# Fitting a nanobody to a peptidyl-prolyl cis-trans isomerase

A surface that mixes charged and hydrophobic groups poses a double problem: a binder must cover the nonpolar side chains while compensating the polar groups for the water they lose. This site on a peptidyl-prolyl cis-trans isomerase was such a surface, with arginines, glutamates and exposed backbone beside aromatic and aliphatic residues.

Target sequence: MTLTPDGLYYHDLALGTGEEAQLNDRVTIHYNGWHPDGTLFDSSVALEEPIQFVLGVREVILGWEVGIRGMKVGGRRILVIPPKLGYGSRGLPGVVPRNATLVFEVRLLDVRDQVLQSYRR

Starting nanobody: QVQLVESGGGLVQAGGSLRLSCAASGSDISYASMGWYRQAPGKQRELVATIDFDDGTAYADSVKGRFTISRDNAKNTVYLQMNSLKPEDTAVYYCRHLVPREGRLRDYWGQGTQVTVSS

Predicted starting complex, target first:
């Protein structure tokens, strides 16, 4: 695994060949999220509902912003997110304990330049 | 069911101020990322400001220094203070509630509130 300066670990399961996700790009991903013991706590794949957000504007946890940056479309990446880049000392009641490390698998499906960015209703 | 109700829009002269409110129900906003977005006539919806659950904020360049996002967790309400308003700020403003958990990332949007800035 590779350690980022922010304290996130990542490992590429597959390198993408498409557009690279950069700061202020709108990305579309699928993900699975586990606690370190392997318990699944969150998944867009199970619901067949990919998610869309802009990198670097605080729409999602910092661990995703750090970990997804530099991925290319078609890529699959494992993220190990320390609490300070996740849900911190508060956690997420009923879902994420306080001070939890989280494991995500992220599949980057699409990247759009922020210059062309729009949100649909 | 999560509901978001925006208020505080209206007609204002250029240089004036407005404060938008977004009252949330069915979800505790203290655990969510919240944001304000706007859609001007003939344009696509764009991000204005966001506030994460740790009160970290981000702003569009066009509003930085003029607009301030904030929240009151006790009232389950998010605010957008808009100062030094310009005609180009004319738009419908939407509140967004993003809940990325339990494999159920849900975009909740309010109905919007009209802001019209006249010269």
């Amino acid at each position: 695994m590779t350690l980022t300066p922010d304290g996130l670990y990542y490992h590429d399961l597959a390198l993408g060949t498409g557009e690279e996700a950069q700061l202020n790009d709108r990305v579309t991903i699928h993900y699975n999220g586990w606690h370190p013991d392997g318990t699944l706590f969150d998944s867009s794949v199970a619901l067949e509902e990919p998610i869309q957000f802009v990198l670097g504007v605080r729409e999602v946890i910092l661990g995703w912003e750090v970990g997804i940056r530099g991925m290319k479309v078609g890529g699959r990446r494992i993220l190990v997110i320390p609490p300070k880049l996740g849900y911190g000392s508060r956690g997420l009641p009923g879902v994420v304990p306080r001070n939890a490390t989280l494991v995500f698998e992220v599949r980057l499906l699409d990247v759009r330049d922020q210059v062309l960015q729009s949100y649909r209703r | 069911q999560v509901q978001l109700v925006e208020s505080g829009g209206g007609l204002v002269q250029a240089g004036g101020s407005l404060r938008l409110s977004c009252a949330a129900s069915g979800s505790d906003i203290s655990y969510a990322s919240m944001g304000w977005y706007r859609q001007a006539p003939g344009k696509q919806r764009e991000l204005v400001a966001t506030i994460d659950f740790d009160d970290g904020t981000a702003y569009a360049d066009s509003v930085k220094g003029r607009f301030t996002i904030s929240r009151d967790n006790a009232k389950n309400t998010v605010y957008l203070q808009m100062n030094s308003l310009k005609p180009e700020d004319t738009a419908v403003y939407y509140c967004r509630h993003l809940v990325p958990r339990e494999g159920r990332l849900r975009d909740y949007w309010g109905q919007g509130t009209q802001v019209t800035v006249s010269s």

All structures and binding effects described here were computed, not measured. Residues are numbered sequentially along each chain, without an antibody numbering scheme. Each variant was compared with its parent, the best design up to that point.

## S30E

The S30E replacement in CDR1 was predicted to be tolerated, but brought no clear gain and was not kept. Binder Ser30 had hydrogen-bonded to target Arg90, whereas glutamate formed a salt bridge with it in a shifted pose. One polar interaction apparently compensated for the other.

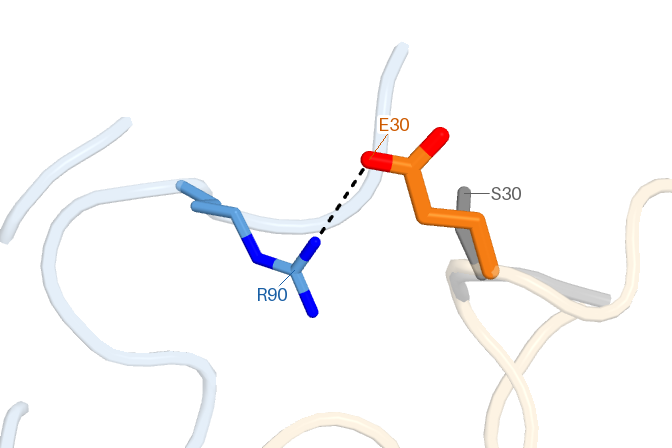
S30E beside target Arg90, with the old side chain in gray, the new one in orange and target residues in blue. Dashes in these pictures mark polar contacts in a single prediction; the text follows the consensus of the predictions, so the two can differ.

## V99Q

With V99Q in CDR3, the modelled interaction became stronger. Binder Val99 had lacked a steady contact, but the longer glutamine reached target Leu92. Binder Gly103 also gained a backbone hydrogen bond to target Ser43, and binder Arg104 a salt bridge to target Glu49. These gains may have outweighed lost framework packing against target Ser118 and Tyr119. This variant became the parent.

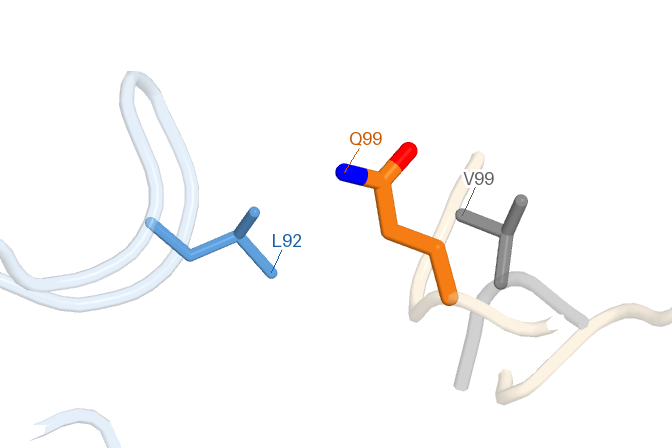
V99Q beside target Leu92.

## S30R

The S30R variant underperformed in silico and could not be placed reliably on the target. Binder Ser30 had hydrogen-bonded to target Arg90, so repulsion between the arginines was a plausible cause, consistent with the tolerance of glutamate.

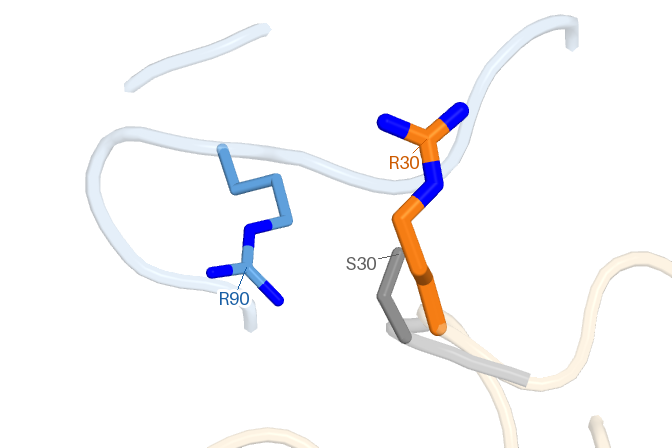
S30R beside target Arg90.

## T50D + R96K + R104N

T50D + R96K + R104N gave a far poorer predicted binder, with no dependable binding geometry. In the parent, binder Thr50 hydrogen-bonded to the backbone of target Val57, while binder Arg96 and Arg104 paired with target Glu59 and Glu49, respectively. Each replacement could have disturbed a polar contact, and none could be blamed individually.

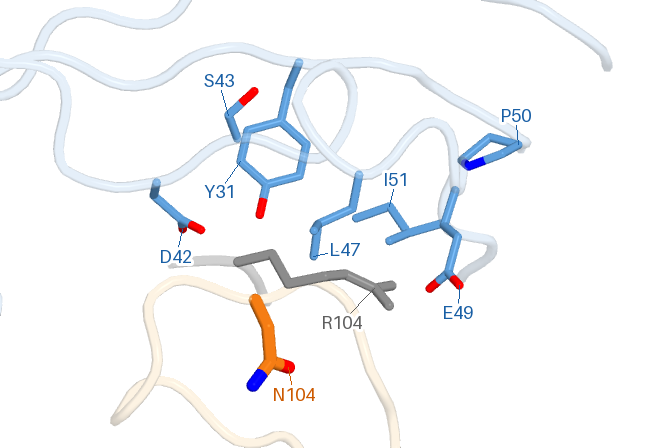
R104N, overlaid on the parent's pose, near target Asp42, Leu47 and Glu49.

## E102R

E102R was predicted to be severely damaging, and it left the arrangement of the complex uncertain. Binder Glu102 had no persistent target contact in this parent, so the contacts did not explain why reversing its charge cost so much.

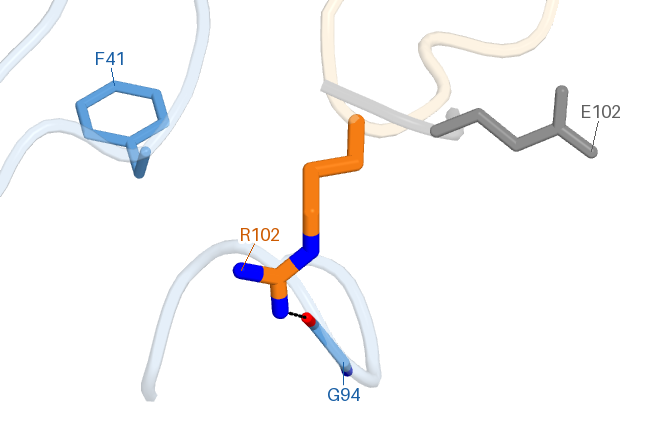
E102R with target Phe41 and Gly94.

## D52L + L105N + R106G

The modelled interaction became much weaker with D52L + L105N + R106G, and no reliable complex emerged. Binder Asp52 had formed a salt bridge with target Arg58, binder Leu105 had rested against target Ile51 and Trp64, and binder Arg106 had only grazed target Leu47. Losing either the charge pair or the hydrophobic packing could have been costly, but their effects were not separated.

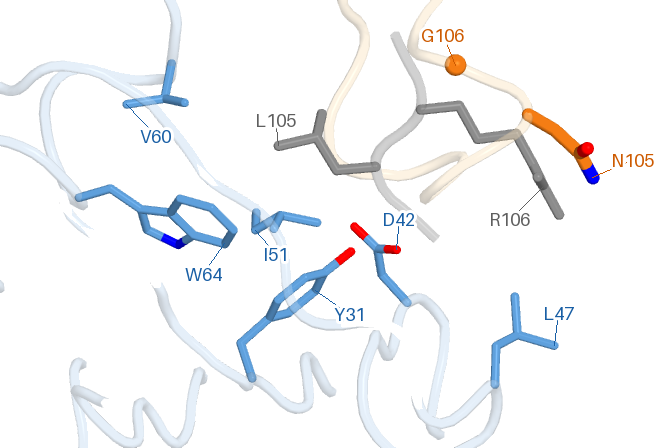
L105N + R106G, overlaid on the parent's pose, near target Leu47, Ile51 and Trp64.

## A58N

A58N in CDR2 produced a poorer predicted binder. Like alanine, asparagine lay against target Val57 and Arg58, but binder Gly103 lost its backbone bond to target Ser43. The larger, polar side chain may have fitted less comfortably and disturbed the interface elsewhere.

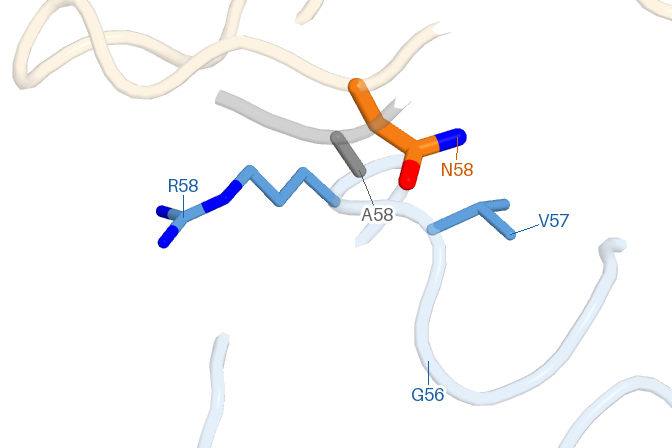
A58N beside target Gly56, Val57 and Arg58.

## Y31Q + R104G + L105R

Y31Q + R104G + L105R underperformed badly in silico, with its position on the target unresolved. The binder gave up an aromatic ring against target Arg90, Leu92 and Pro93, along with its charged partner for target Glu49. It also acquired a charge where leucine had met the hydrophobic target residues Ile51 and Trp64. Any of these changes could have contributed.

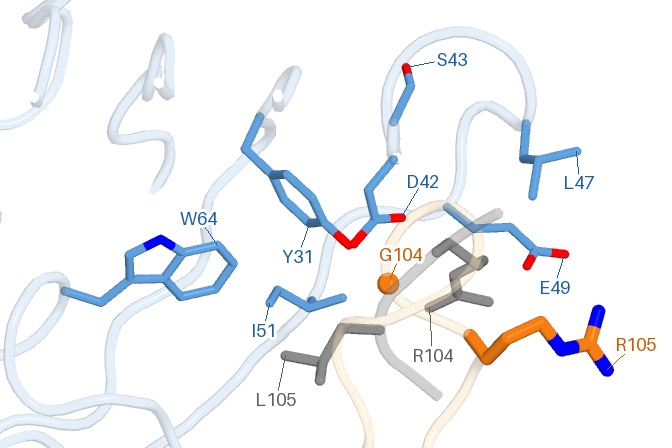
R104G + L105R near target Glu49, Ile51 and Trp64.

## F53I

F53I weakened the modelled interaction. Binder Phe53 had touched target Ile61 and Tyr87 and made a backbone hydrogen bond to target Arg90. Isoleucine retained only the Tyr87 contact, and binder Leu105 lost its backbone bond to target Asp42. In this parent, the smaller, branched side chain apparently filled the space less well.

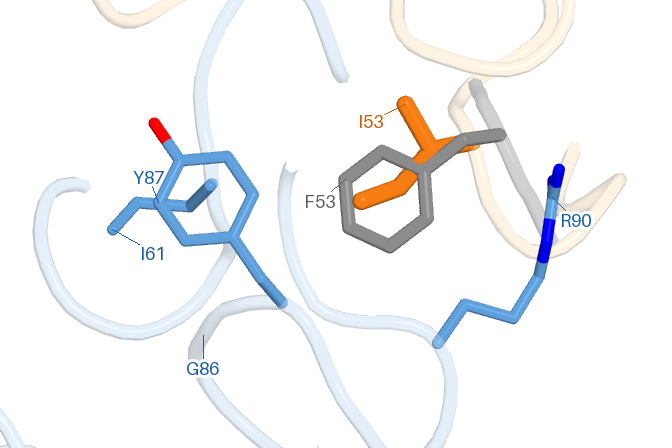
F53I among target Ile61, Tyr87 and Arg90.

## G56N

The G56N variant was a poorer predicted binder. Binder Gly56 had merely brushed target Arg58, and asparagine made fuller contact, so lost packing did not account for the result. Glycine may have allowed a CDR2 backbone shape that suited asparagine less well.

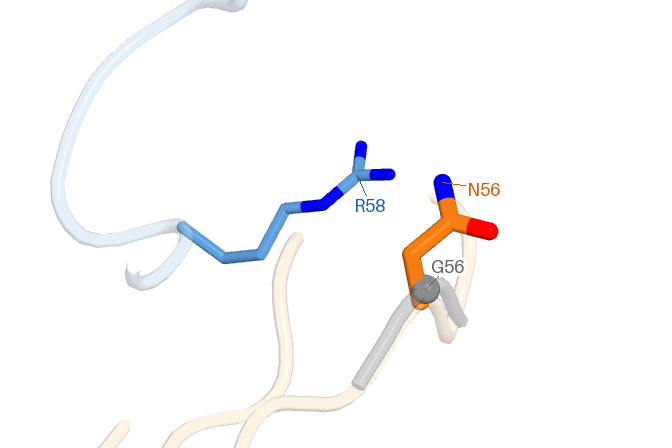
G56N beside target Arg58.

## Y31N

Y31N was predicted to be highly damaging, and no trustworthy binding mode remained. The ring of binder Tyr31 had covered target Arg90, Leu92 and Pro93. A short, polar amide probably could not replace that broad packing surface.

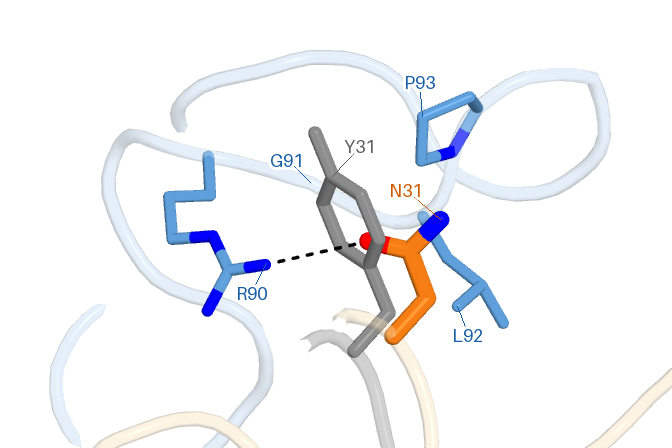
Binder replacement Y31N beside target Arg90, Leu92 and Pro93.

## A58D

With A58D, the modelled interaction grew far weaker and the binder's placement became uncertain. Binder Ala58 had sat against target Val57 and Arg58. Although the arginine offered an opposite charge, crowding and partly dehydrating a carboxylate there probably cost more than the attraction could repay.

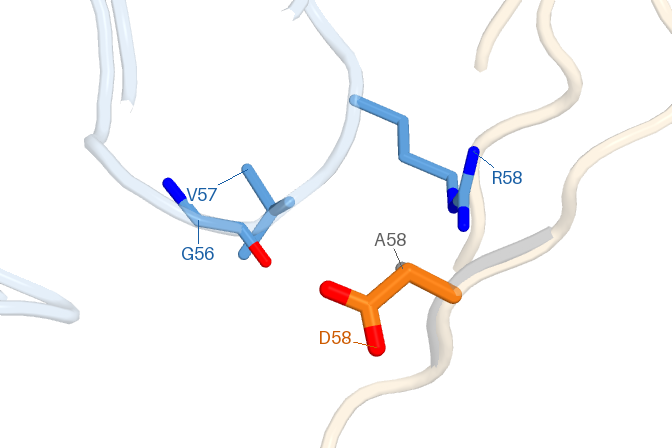
A58D, overlaid on the parent's pose, beside target Val57 and Arg58.

## Y31F

Y31F performed about as well as the parent in silico and was not carried forward. Phenylalanine preserved the packing against target Arg90, Leu92 and Pro93. Taken with Y31N, this suggested that the ring mattered and the hydroxyl was dispensable.

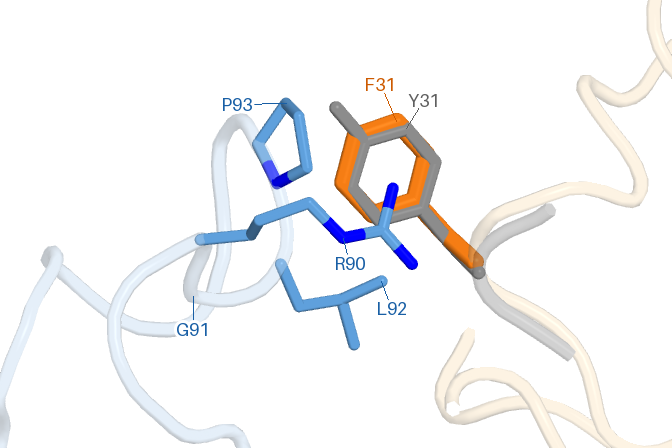
Binder replacement Y31F beside target Arg90, Leu92 and Pro93.

## P100L

P100L in CDR3 gave a far better predicted binder. Binder Pro100 had lain against target Tyr87 and Leu92, whereas leucine, in a shifted pose, reached target Tyr31 and Trp64. Binder Gly103 exchanged its backbone bond to target Ser43 for bonds to target Tyr31 and Asp42, and binder Tyr37 regained contact with target Tyr119. Meanwhile, binder Gln99 left target Leu92, and binder Arg104 lost its backbone bond to target Asp42.

Leucine probably suited the aromatic surface, and removing the proline ring may have freed the loop to settle against it. This variant became the parent.

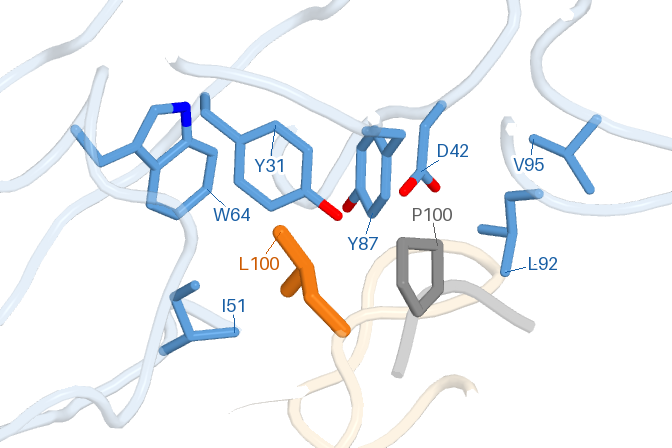
P100L among target Tyr31, Trp64, Tyr87 and Leu92.

## S30Y + S33G + E102L

S30Y + S33G + E102L underperformed in silico. Binder Tyr30 added packing against target Arg90, and binder Leu102 kept the backbone bond to target Asp42 that glutamate made in this parent. Binder Gly33, however, lost the serine's hydrogen bond to the backbone of target Arg58 and its contact with target Glu59. Elsewhere, binder Phe53 and Asp54 gained contacts with target Arg90, while binder Asp52 and Leu105 lost packing. The losses apparently prevailed, although no single replacement was isolated.

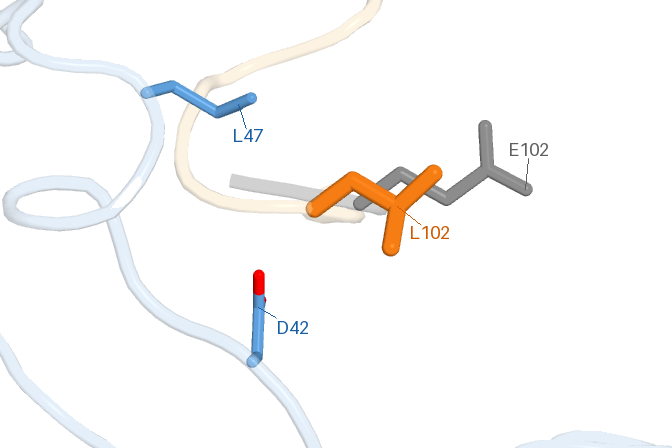
E102L beside target Asp42 and Leu47.

## F53I + D54N + R106Y

F53I + D54N + R106Y was predicted to be advantageous and was carried forward. Binder Ile53 lost contact with target Ile61 but kept the packing against target Tyr87 and the backbone bond to target Arg90. Binder Asn54 hydrogen-bonded to the backbone of target Gly86, where aspartate had lacked a steady partner, and binder Ser30 gained packing against target Arg90. Binder position 106 made no lasting contact before or after.

An amide can donate a hydrogen bond where a carboxylate cannot, so D54N was a plausible but unproven contributor. F53I alone had been unfavorable in an earlier parent, and here its cost may have been offset or relieved.

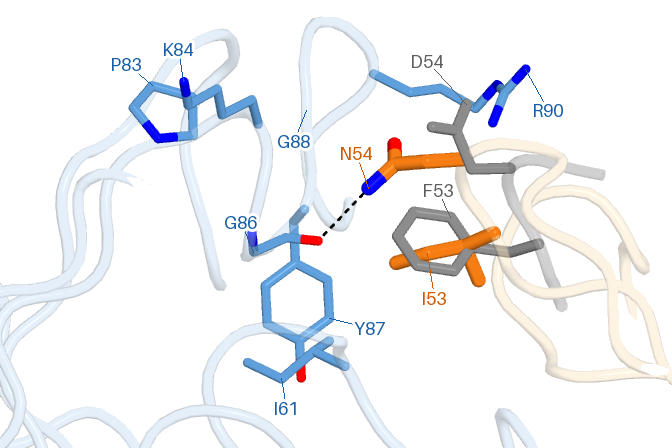
F53I + D54N near target Ile61, Gly86, Tyr87 and Arg90.

## A58I + G103W + R104N

The A58I + G103W + R104N variant was a much poorer predicted binder, without a well-defined complex. It added bulk where binder Ala58 met target Val57 and where binder Gly103 bonded to target Tyr31 and Asp42. It also removed the charge paired with target Glu49. Crowding and lost attraction were both possible causes.

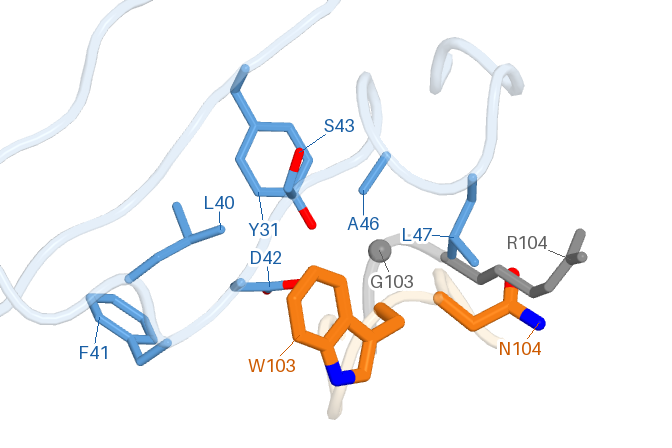
G103W + R104N near target Tyr31, Asp42 and Leu47.

## G103N

G103N made the modelled interaction much weaker. Asparagine kept the backbone bond to target Asp42 and touched target Ser43 and Leu47, but the bond to target Tyr31 disappeared, as did the packing of binder Arg104 against target Leu47. New contacts elsewhere did not compensate. A side chain here probably disturbed the close fit that glycine allowed.

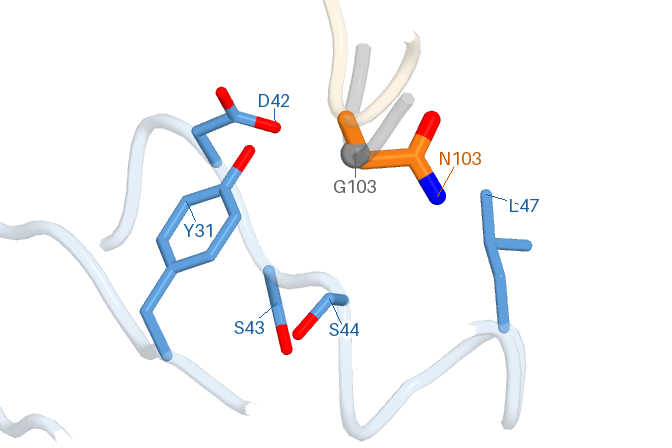
G103N among target Tyr31, Asp42, Ser43 and Leu47.

## V99Q + P100L + F53I + D54N + R106Y

The best design combined these replacements and far outperformed the starting nanobody in silico, with a confidently predicted interface.

Final sequence: QVQLVESGGGLVQAGGSLRLSCAASGSDISYASMGWYRQAPGKQRELVATIDINDGTAYADSVKGRFTISRDNAKNTVYLQMNSLKPEDTAVYYCRHLQLREGRLYDYWGQGTQVTVSS

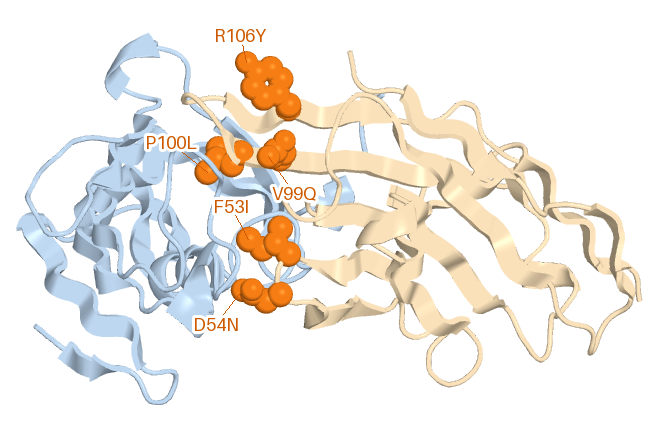
The final complex, with the target in pale blue, the binder in pale orange and side chains that differ from the start as orange spheres.

## What this target wants from a binder

The predictions favored hydrophobic side chains on the target's nonpolar patches: leucine at binder position 100 against target Tyr31 and Trp64, and an aromatic ring at binder position 31 against target Arg90, Leu92 and Pro93. Glutamine was preferred to valine at binder position 99, although its contact did not persist. Binder Ile53 and Asn54, near target Tyr87 and Gly86, were favored as part of a combination.

The modelled interface also retained salt bridges from binder Asp52, Arg96 and Arg104 to target Arg58, Glu59 and Glu49, respectively. Binder Ser33 and Thr50 offered hydroxyls to the target backbone, and binder Leu105 covered target Ile51. These residues were changed only in groups, so their individual importance remained uncertain.

Small residues were preferred at binder Gly56, Ala58 and Gly103, even where a larger one added contacts. The predictions argued against enlarging them, against arginine at binder positions 30 and 102, and against trading the ring at binder position 31 for a short polar side chain.